Biochemist: A lone glutamate sits on a helix amid the largely nonpolar side chains of this site. The target is methylated-DNA--protein-cysteine methyltransferase from Helicobacter, and the design is an 83-residue minibinder.

Target sequence: MVYVAFYQSPVGKIKLVSKDNKLLEMKFLNQDTNLLPIKEICEKCDEVVLRQTREWLDEYFSGKSPKSKEISLNPSGSKFAKVVWELLLKIPYGRVCTYGELAKEVARITHKNKMSAQAIGGALKRNPIPIIIPCHRVIGANGKLTGYAGGIKRKIALLECEKADMVNLYHFE

Starting binder: MQKYLDRVDSLRDIVDYRKDVVKNILKRLVNGLNSGKYSLEKVERYYRFLRKNPELFPGYYEPLIKGIEFVIKLARRERRRRQ

Predicted starting complex, target first:
């Protein structure tokens, strides 16, 4: 049975989706109305993982690295995407890494000499659980703040929430 | 009546890091200038980026930009005194 909950955040309303007490996705909503027939599915918005996720988000948006319980995740995707997402989870709060650094780690784990930045970008774009799987912490070469599926505004907001060193990151051409 | 109280409880405030974001940014800029982590030129570049992109900082642009202007003015005065 699929469960749905909502979280109101400084970066917009977020839909949370779970099944079997594992978080499947987080989705930034437009302010909107345009869908969703899902509320009838969730008679109990109290599946433990959804409550834990809201608590995690409360800590996160208070400007702290969450220390609450680890959230059980089950993101859907290719084997390659899952390798990328597992590596993202290792990027510390408030820290960033480049596409090139991430590509090196992916190549090492998959036993390849090189990994394309385009392939990495695709996996980041398909991240079904943003914020918790921190694709916003991946930046371009020389600190460029480009490429975020949730939009550049959200990327900046998340990095500022984490107190990342934005002065050294604003390298624009 | 209880139904109203239940509804009021559901209207909790958004947890929002932005209450402190301007203070935290300005502290980092001052500490970075004092320690040499940031040059004045780098802080001025950051300032110019913000001025060109106010829509990227919703809810805190005005106090942030004014605070950074003040920090830059102070840093320029200190540079002149040392020369």
């Amino acid at each position: 049975m699929v469960y749905v909950a909502f979280y109101q955040s400084p970066v917009g309303k977020i839909k949370l989706v779970s099944k079997d007490n594992k978080l499947l996705e987080m989705k930034f909503l437009n302010q909107d109305t345009n869908l969703l027939p899902i509320k009838e599915i969730c008679e109990k918005c109290d599946e433990v993982v959804l409550r834990q996720t809201r608590e995690w988000l409360d800590e996160y948006f208070s400007g702290k690295s969450p220390k609450s319980k680890e959230i059980s995740l089950n993101p859907s995707g290719s084997k390659f995407a899952k390798v990328v997402w597992e590596l993202l989870l290792k990027i510390p709060y408030g820290r960033v890494c480049t596409y090139g650094e991430l590509a090196k780690e992916v190549a090492r784990i998959t036993h390849k000499n090189k990994m394309s930045a385009q392939a990495i970008g695709g996996a980041l774009k398909r991240n079904p659980i943003p914020i918790i799987i921190p694709c916003h912490r991946v930046i371009g070469a020389n600190g460029k703040l480009t490429g975020y599926a949730g939009g550049i505004k959200r990327k900046i907001a998340l990095l500022e929430c984490e107190k990342a060193d934005m002065v050294n990151l604003y390298h624009f051409e | 009546m209880q139904k109203y109280l239940d509804r009021v409880d559901s209207l909790r405030d958004i947890v929002d890091y932005r209450k402190d974001v301007v203070k935290n940014i300005l502290k980092r800029l001052v500490n970075g200038l004092n320690s040499g982590k940031y040059s004045l030129e780098k802080v001025e570049r950051y300032y110019r980026f913000l001025r060109k992109n106010p829509e990227l900082f919703p809810g805190y642009y005005e106090p942030l930009i004014k605070g950074i202007e003040f920090v830059i003015k102070l840093a320029r005065r200190e540079r002149r005194r040392r020369q």

What kind of evidence do we have?

Structural biologist: Every structure and every effect on binding comes from a computational model's assessment of the interface, and none is measured.

Biochemist: Each step modifies the current lead, initially the starting binder. What does Y17M/K42H/Y60R do?

Structural biologist: Binder Tyr17, in helix 2, nestles against target Pro10, Phe61, Ala157, Glu160 and Cys161, hydrogen-bonding to the Phe61 and Ala157 backbones. Binder Lys42, in helix 3, meets target Val167 and Asn168, while the binder's loop residue Tyr60 grazes that glutamate, Glu160. The modelled interaction gets much weaker. No reliable pose emerges, so the blame cannot be apportioned.

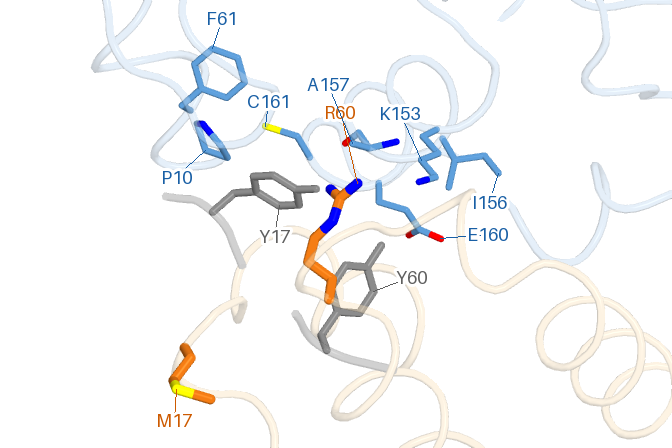
Y17M/Y60R overlaid on the earlier pose near target Pro10, Phe61 and Glu160, with old side chains gray, new ones orange and target residues blue. Here and below, any dashes link polar atoms that lie close in one sampled model; the text follows the consensus of the predictions, so the two can differ.

Biochemist: And Y17F/Y60R?

Structural biologist: These replace the same binder tyrosines, one against target Pro10 and Phe61, the other skirting Glu160. The variant scores far below the lead and cannot be placed with confidence. Phenylalanine keeps the ring, so lost packing is a poor explanation. Possibly the new arginine competes with binder Arg28, which already pairs with target Glu160.

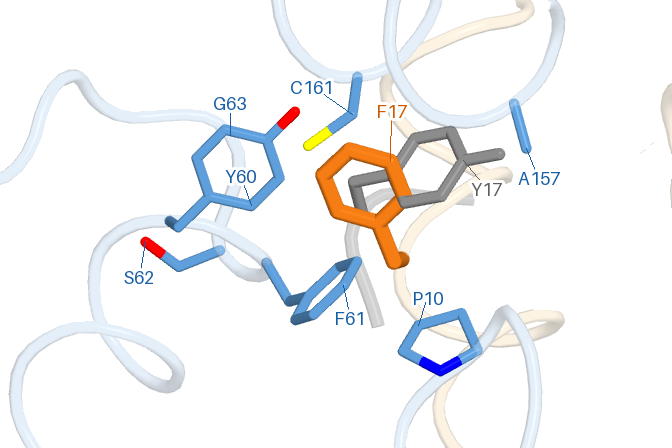
Y17F overlaid on the earlier pose, near target Pro10, Phe61 and Ala157.

Biochemist: What about Y17V/K42Y?

Structural biologist: Binder Tyr17 covers the patch around target Phe61, while binder Lys42 lies on target Val167 and hydrogen-bonds to Asn168. The predicted effect is strongly negative, and the docking is uncertain. Valine may be too short to replace a ring, though the bulky new tyrosine could also interfere.

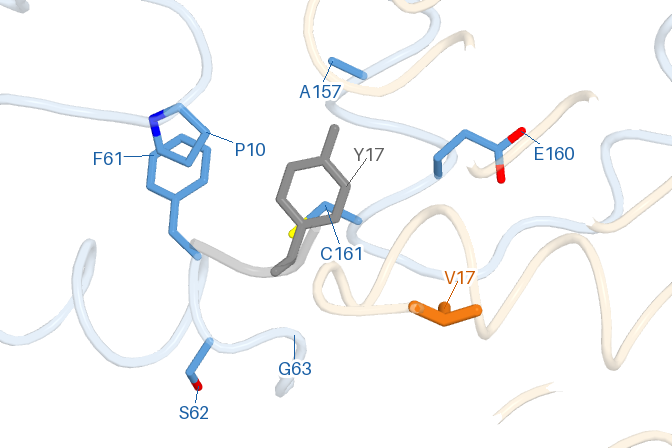
Y17V on the earlier pose, beside target Pro10, Phe61 and Cys161.

Biochemist: How does F49V/E55Y fare?

Structural biologist: Phe49, in binder helix 3, rests against target Tyr170 and Phe172, and the binder's loop residue Glu55 brushes target Lys153. The pair is predicted to diminish binding sharply. With no dependable pose, I can only suspect lost aromatic packing or a lost attraction to the lysine.

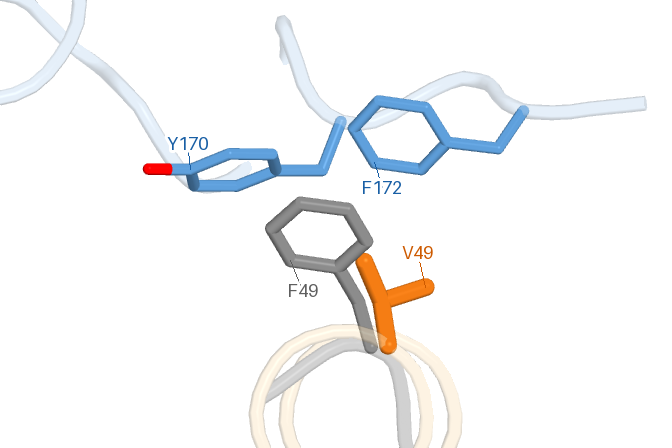
F49V superimposed on the earlier pose, with target Tyr170 and Phe172.

Biochemist: What happens with Y38E/R45K?

Structural biologist: Tyr38, in a binder loop, hydrogen-bonds to target Asp165 and lies against it and Val167. Arg45, in binder helix 3, hardly reaches target Tyr170 and His171. This step is predicted to be very damaging, leaving no clear binding mode. A glutamate beside the target's aspartate would plausibly be repelled.

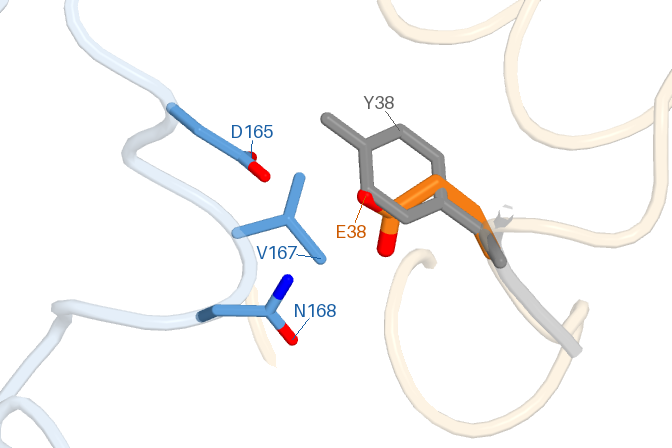
Y38E with target Asp165, Val167 and Asn168.

Biochemist: And I25Y/L56D?

Structural biologist: Ile25, in binder helix 2, skims target Glu160, and the binder's loop residue Leu56 leans on target Lys153 and Ile156. The result scores far below the lead, with its placement unresolved. Burying a carboxylate against isoleucine is probably costly despite the nearby lysine, and the tyrosine may crowd the interface.

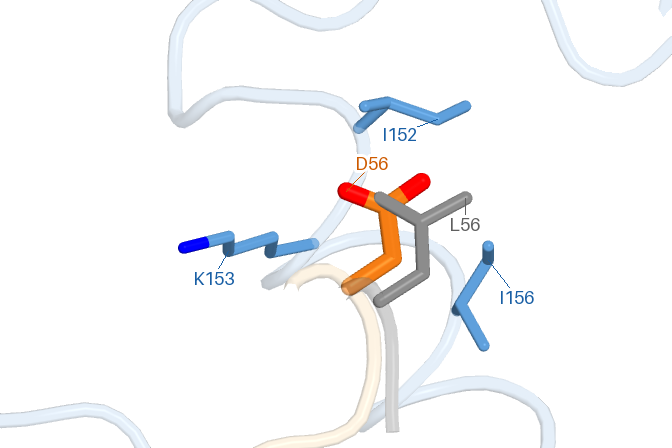
L56D on the earlier pose, near target Ile152, Lys153 and Ile156.

Biochemist: What comes of Y17M/R18V/Y38F?

Structural biologist: Binder Tyr17 sits on target Pro10 and Phe61, its helix neighbor Arg18 just reaches that proline, and binder Tyr38 bonds to target Asp165. The modelled interaction becomes far weaker, without a trustworthy pose. Flexible methionine may be a poor substitute for a flat ring, but nothing isolates that mutation.

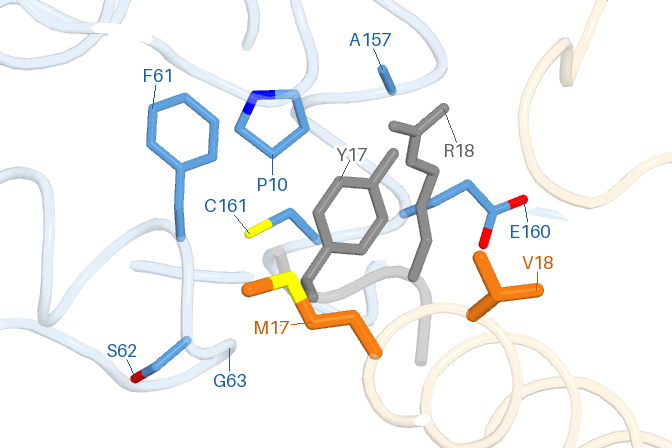
Y17M/R18V overlaid on the earlier pose, near target Pro10, Phe61 and Cys161.

Biochemist: How about K37E/Y38K/K42E?

Structural biologist: The binder's loop residue Lys37 forms a salt bridge with target Asp165, and binder Tyr38 and Lys42 both touch target Val167. The predicted effect is negative, though milder than in the preceding steps. The new contacts are uncertain, but added acids may sit badly near the aspartate.

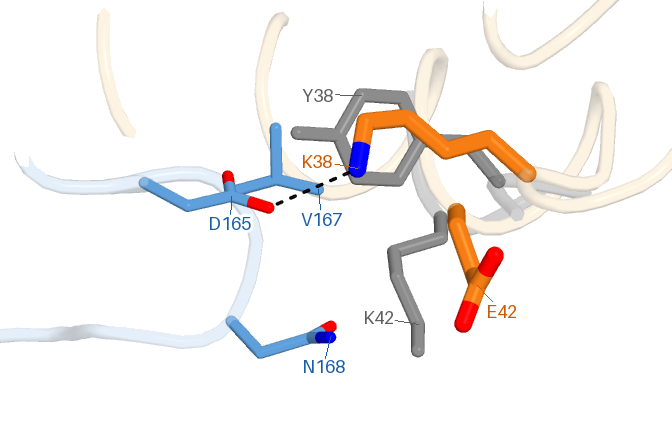
Y38K/K42E beside target Asp165, Val167 and Asn168.

Biochemist: What does D16I/L56M give?

Structural biologist: Asp16, in binder helix 2, contacts target Pro10, and binder Leu56 meets target Lys153 and Ile156. Predicted binding is greatly diminished, and no settled pose is available to explain why. Perhaps leucine's branched shape matters, or the aspartate stabilizes the beginning of its helix.

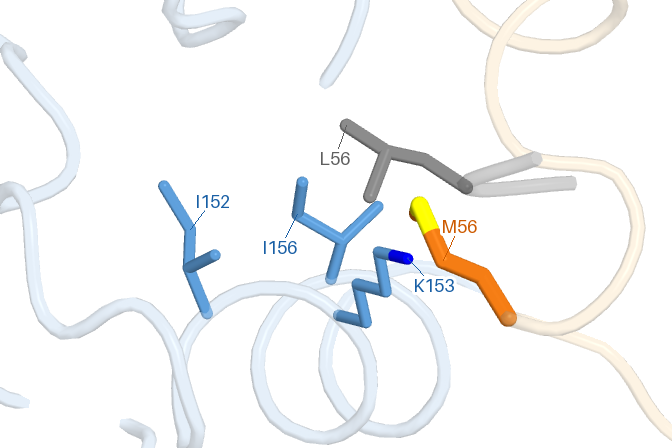
L56M with target Ile152, Lys153 and Ile156.

Biochemist: And I14W/D16N/F49Y?

Structural biologist: Ile14, in a binder loop, lies along target Gln8, Ser9 and Pro10. Binder Asp16 shares that proline, and binder Phe49 meets target Tyr170 and Phe172. This variant scores below the lead. Its position is ambiguous, so crowding by the tryptophan or the added hydroxyl is only a guess.

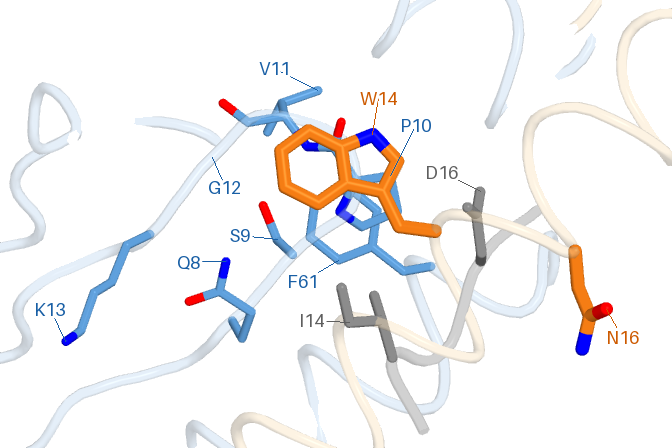
I14W/D16N on the earlier pose, beside target Gln8, Ser9 and Pro10.

Biochemist: What about R28Q/F57Y/Y60R?

Structural biologist: Arg28, in binder helix 2, forms a salt bridge with target Glu160 and rests on Lys163. In the binder's loop, Phe57 touches target Ile156 and Tyr60 grazes target Glu160. The modelled interaction gets much stronger, and this becomes the current lead.

Binder Arg60 takes over the salt bridge, Gln28 hydrogen-bonds to the target's Ala164 backbone, and Tyr57 stays on target Ile156. The pose shifts, bringing binder Val21 and Ile25 against target Glu160, and binder Arg45 against target Phe172. Meanwhile, binder Arg12 loses its salt bridge to target Asp58, and binder Ile14 leaves target Gln8 and Ser9.

Y60R also appears in the earlier losing variants that retain Arg28, so I infer that the glutamate is best served by a single arginine. Still, no mutation here can take the credit alone.

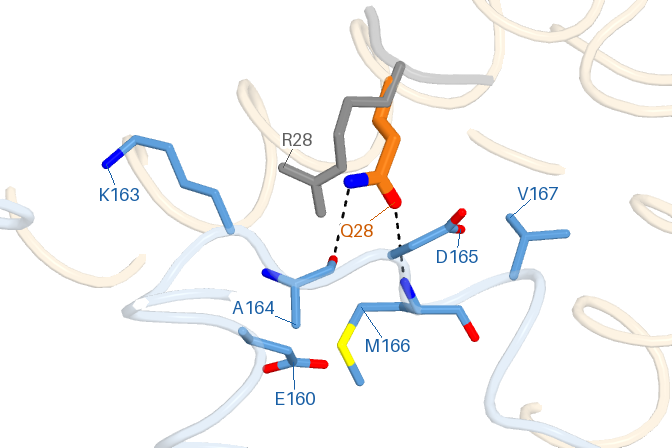
R28Q with target Glu160, Lys163 and Ala164.

Biochemist: From that lead, what does K37E/F49Q/Y57F do?

Structural biologist: Binder Lys37, Phe49 and Tyr57 contact target Asp165, Phe172 and Ile156, respectively. The combination is predicted to be highly damaging and yields no convincing complex. Charge reversal beside the aspartate and loss of the ring at binder position 49 are both plausible causes.

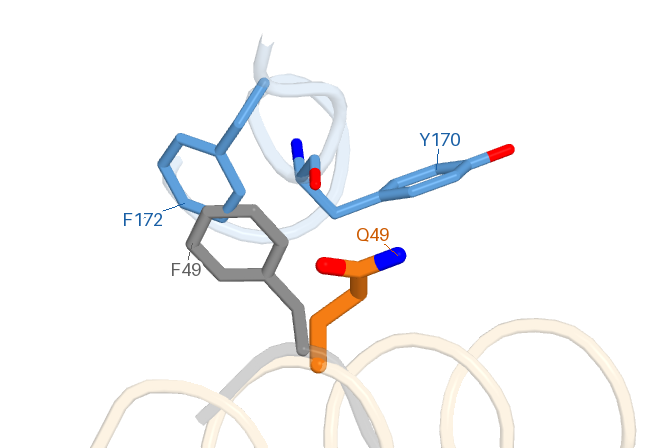
F49Q near target Tyr170 and Phe172.

Biochemist: And Y38I/Y57F?

Structural biologist: Binder Tyr38 still bonds to target Asp165 and covers Val167, while binder Tyr57 lies on target Ile156. The pair is predicted to be tolerated, scoring about level, so the lead stays as it is.

Binder Ile38 keeps the valine contact and Phe57 the isoleucine contact. The hydrogen bond to target Asp165 disappears, as do binder Lys37's salt bridge and Arg45's contact with target Phe172. Gains elsewhere may compensate: binder Leu29 reaches target Val167, binder Arg18 meets target Pro10, and binder Tyr17 regains its backbone bond to target Phe61.

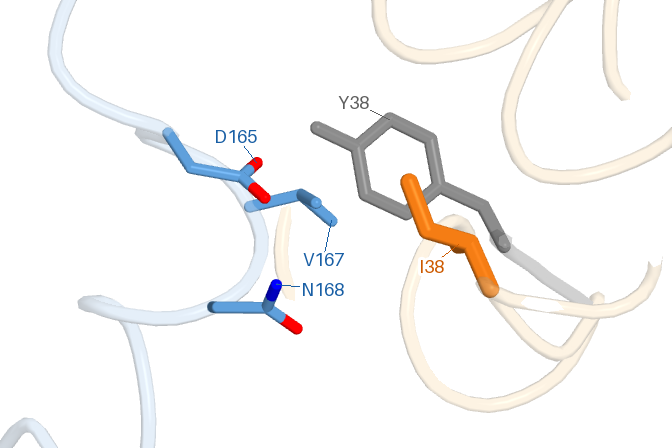
Y38I with target Asp165, Val167 and Asn168.

Biochemist: How does N24D/Y38K/L56E turn out?

Structural biologist: Asn24, in binder helix 2, touches target Lys163. Binder Tyr38 sits on target Asp165 and Val167, and binder Leu56 on target Ile156. The variant scores far below the lead, with no reliable arrangement. Placing charges against the nonpolar valine and isoleucine probably costs more than any new ion pair could repay.

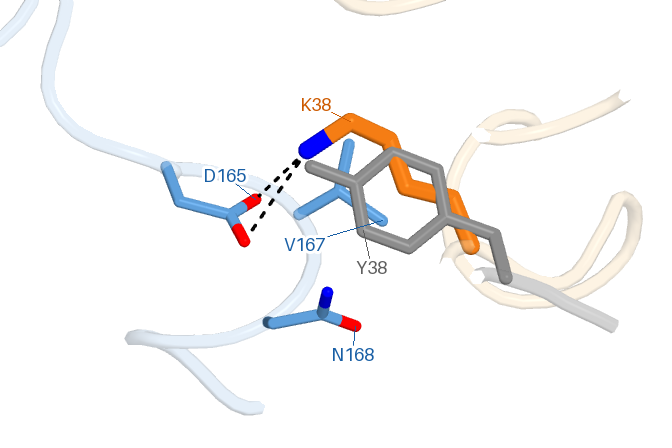
Y38K beside target Asp165, Val167 and Asn168.

Biochemist: What happens with R18W/Q28F/Y46S?

Structural biologist: Binder Arg18 has no consistent partner, Gln28 bonds to the target's Ala164 backbone, and Tyr46, in binder helix 3, covers target Met166 and Val167. The predicted effect is heavily negative, and the geometry is undetermined. Serine cannot cover the same surface and phenylalanine's side chain cannot make that hydrogen bond, so either loss could contribute.

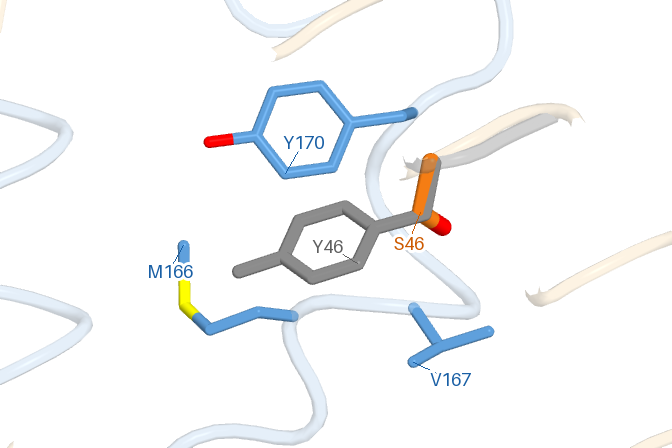
Y46S overlaid on the earlier pose, with target Met166, Val167 and Tyr170.

Biochemist: And V15T/Y17F?

Structural biologist: In the current lead, the binder's loop residue Val15 makes no lasting target contact, and Tyr17 rests on target Pro10, Phe61 and Cys161. This step is predicted to boost binding, and both mutations are carried forward.

Binder Phe17 keeps the same partners and Thr15 gains none, so the contacts don't explain the gain. The tyrosine's bond to target Ala157 is already absent in the shifted pose, so shedding an unpaired hydroxyl may help. Threonine might also suit an exposed loop better than valine.

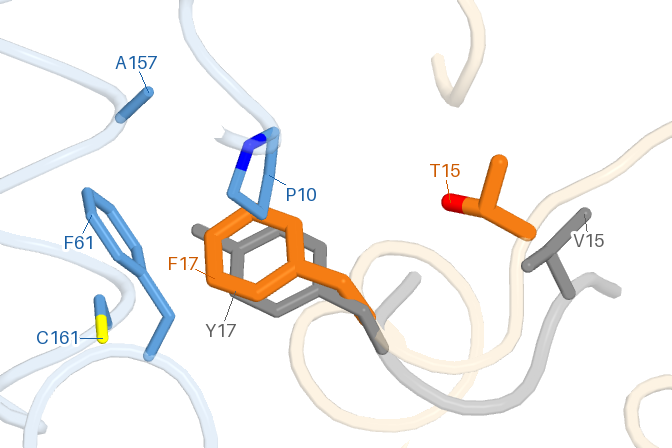
V15T/Y17F with target Pro10, Phe61, Ala157 and Cys161.

Biochemist: What about I25V/Q28R/Y57F?

Structural biologist: Binder Ile25 lies against target Glu160, and binder Gln28 now bonds to the target's Lys163 backbone. Binder Tyr57 touches target Ile156 and hydrogen-bonds to Tyr170. The modelled interaction gets far weaker, so the lead stands.

The shorter Val25 loses steady contact with the target, and Phe57 keeps its packing but loses the hydrogen bond. Binder Arg28 retains the backbone bond and lies along target Lys163. Since Y57F is tolerated alongside Y38I, I lean toward blaming the lost packing at position 25 or repulsion between binder Arg28 and Arg60, though neither is isolated.

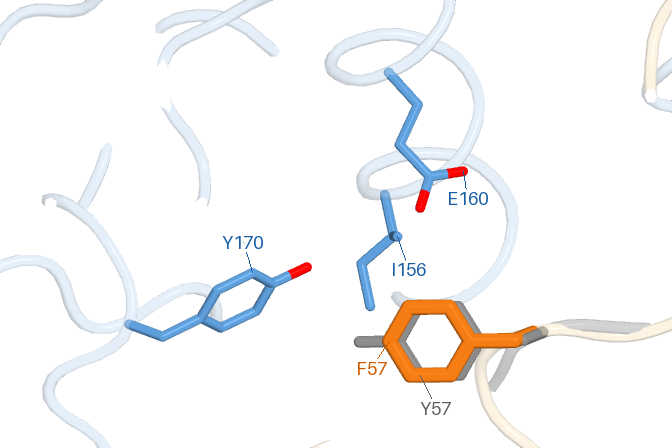
Y57F near target Ile156, Glu160 and Tyr170.

Biochemist: Which design is best overall?

Structural biologist: The one carrying V15T/Y17F/R28Q/F57Y/Y60R, whose predicted interface is confident and scores far above the start.

Its sequence: MQKYLDRVDSLRDITDFRKDVVKNILKQLVNGLNSGKYSLEKVERYYRFLRKNPELYPGRYEPLIKGIEFVIKLARRERRRRQ

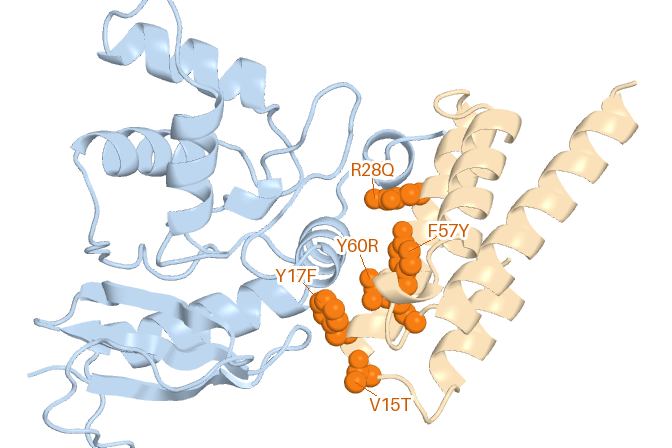
The whole final complex, with the target pale blue, the binder pale orange and side chains that differ from the start as orange spheres.

Biochemist: So what does this target want from a binder?

Structural biologist: Around target Glu160, the predictions favor a salt bridge from binder Arg60, nonpolar packing from binder Val21 and Ile25, and a neutral glutamine at binder position 28 bonding to the nearby target backbone.

They also favor rings and hydrophobic side chains on the flanks. Binder Phe17 covers target Pro10, Phe61 and Cys161. Binder Tyr46 and Phe49 meet target Tyr170, with the former also covering Met166 and Val167. Binder Leu56 and Tyr57 hold target Ile156. Binder Lys37, Tyr38 and Lys42 engage the target stretch from Asp165 to Asn168, although isoleucine can serve at position 38 and the bonds to the aspartate appear replaceable.

The predictions disfavor charges at binder positions 38 and 56, acids at 37 and 42, nonaromatic residues at 17, 46 and 49, and arginines at both 28 and 60. Because every step combines mutations, these are patterns across variants rather than effects established for single residues.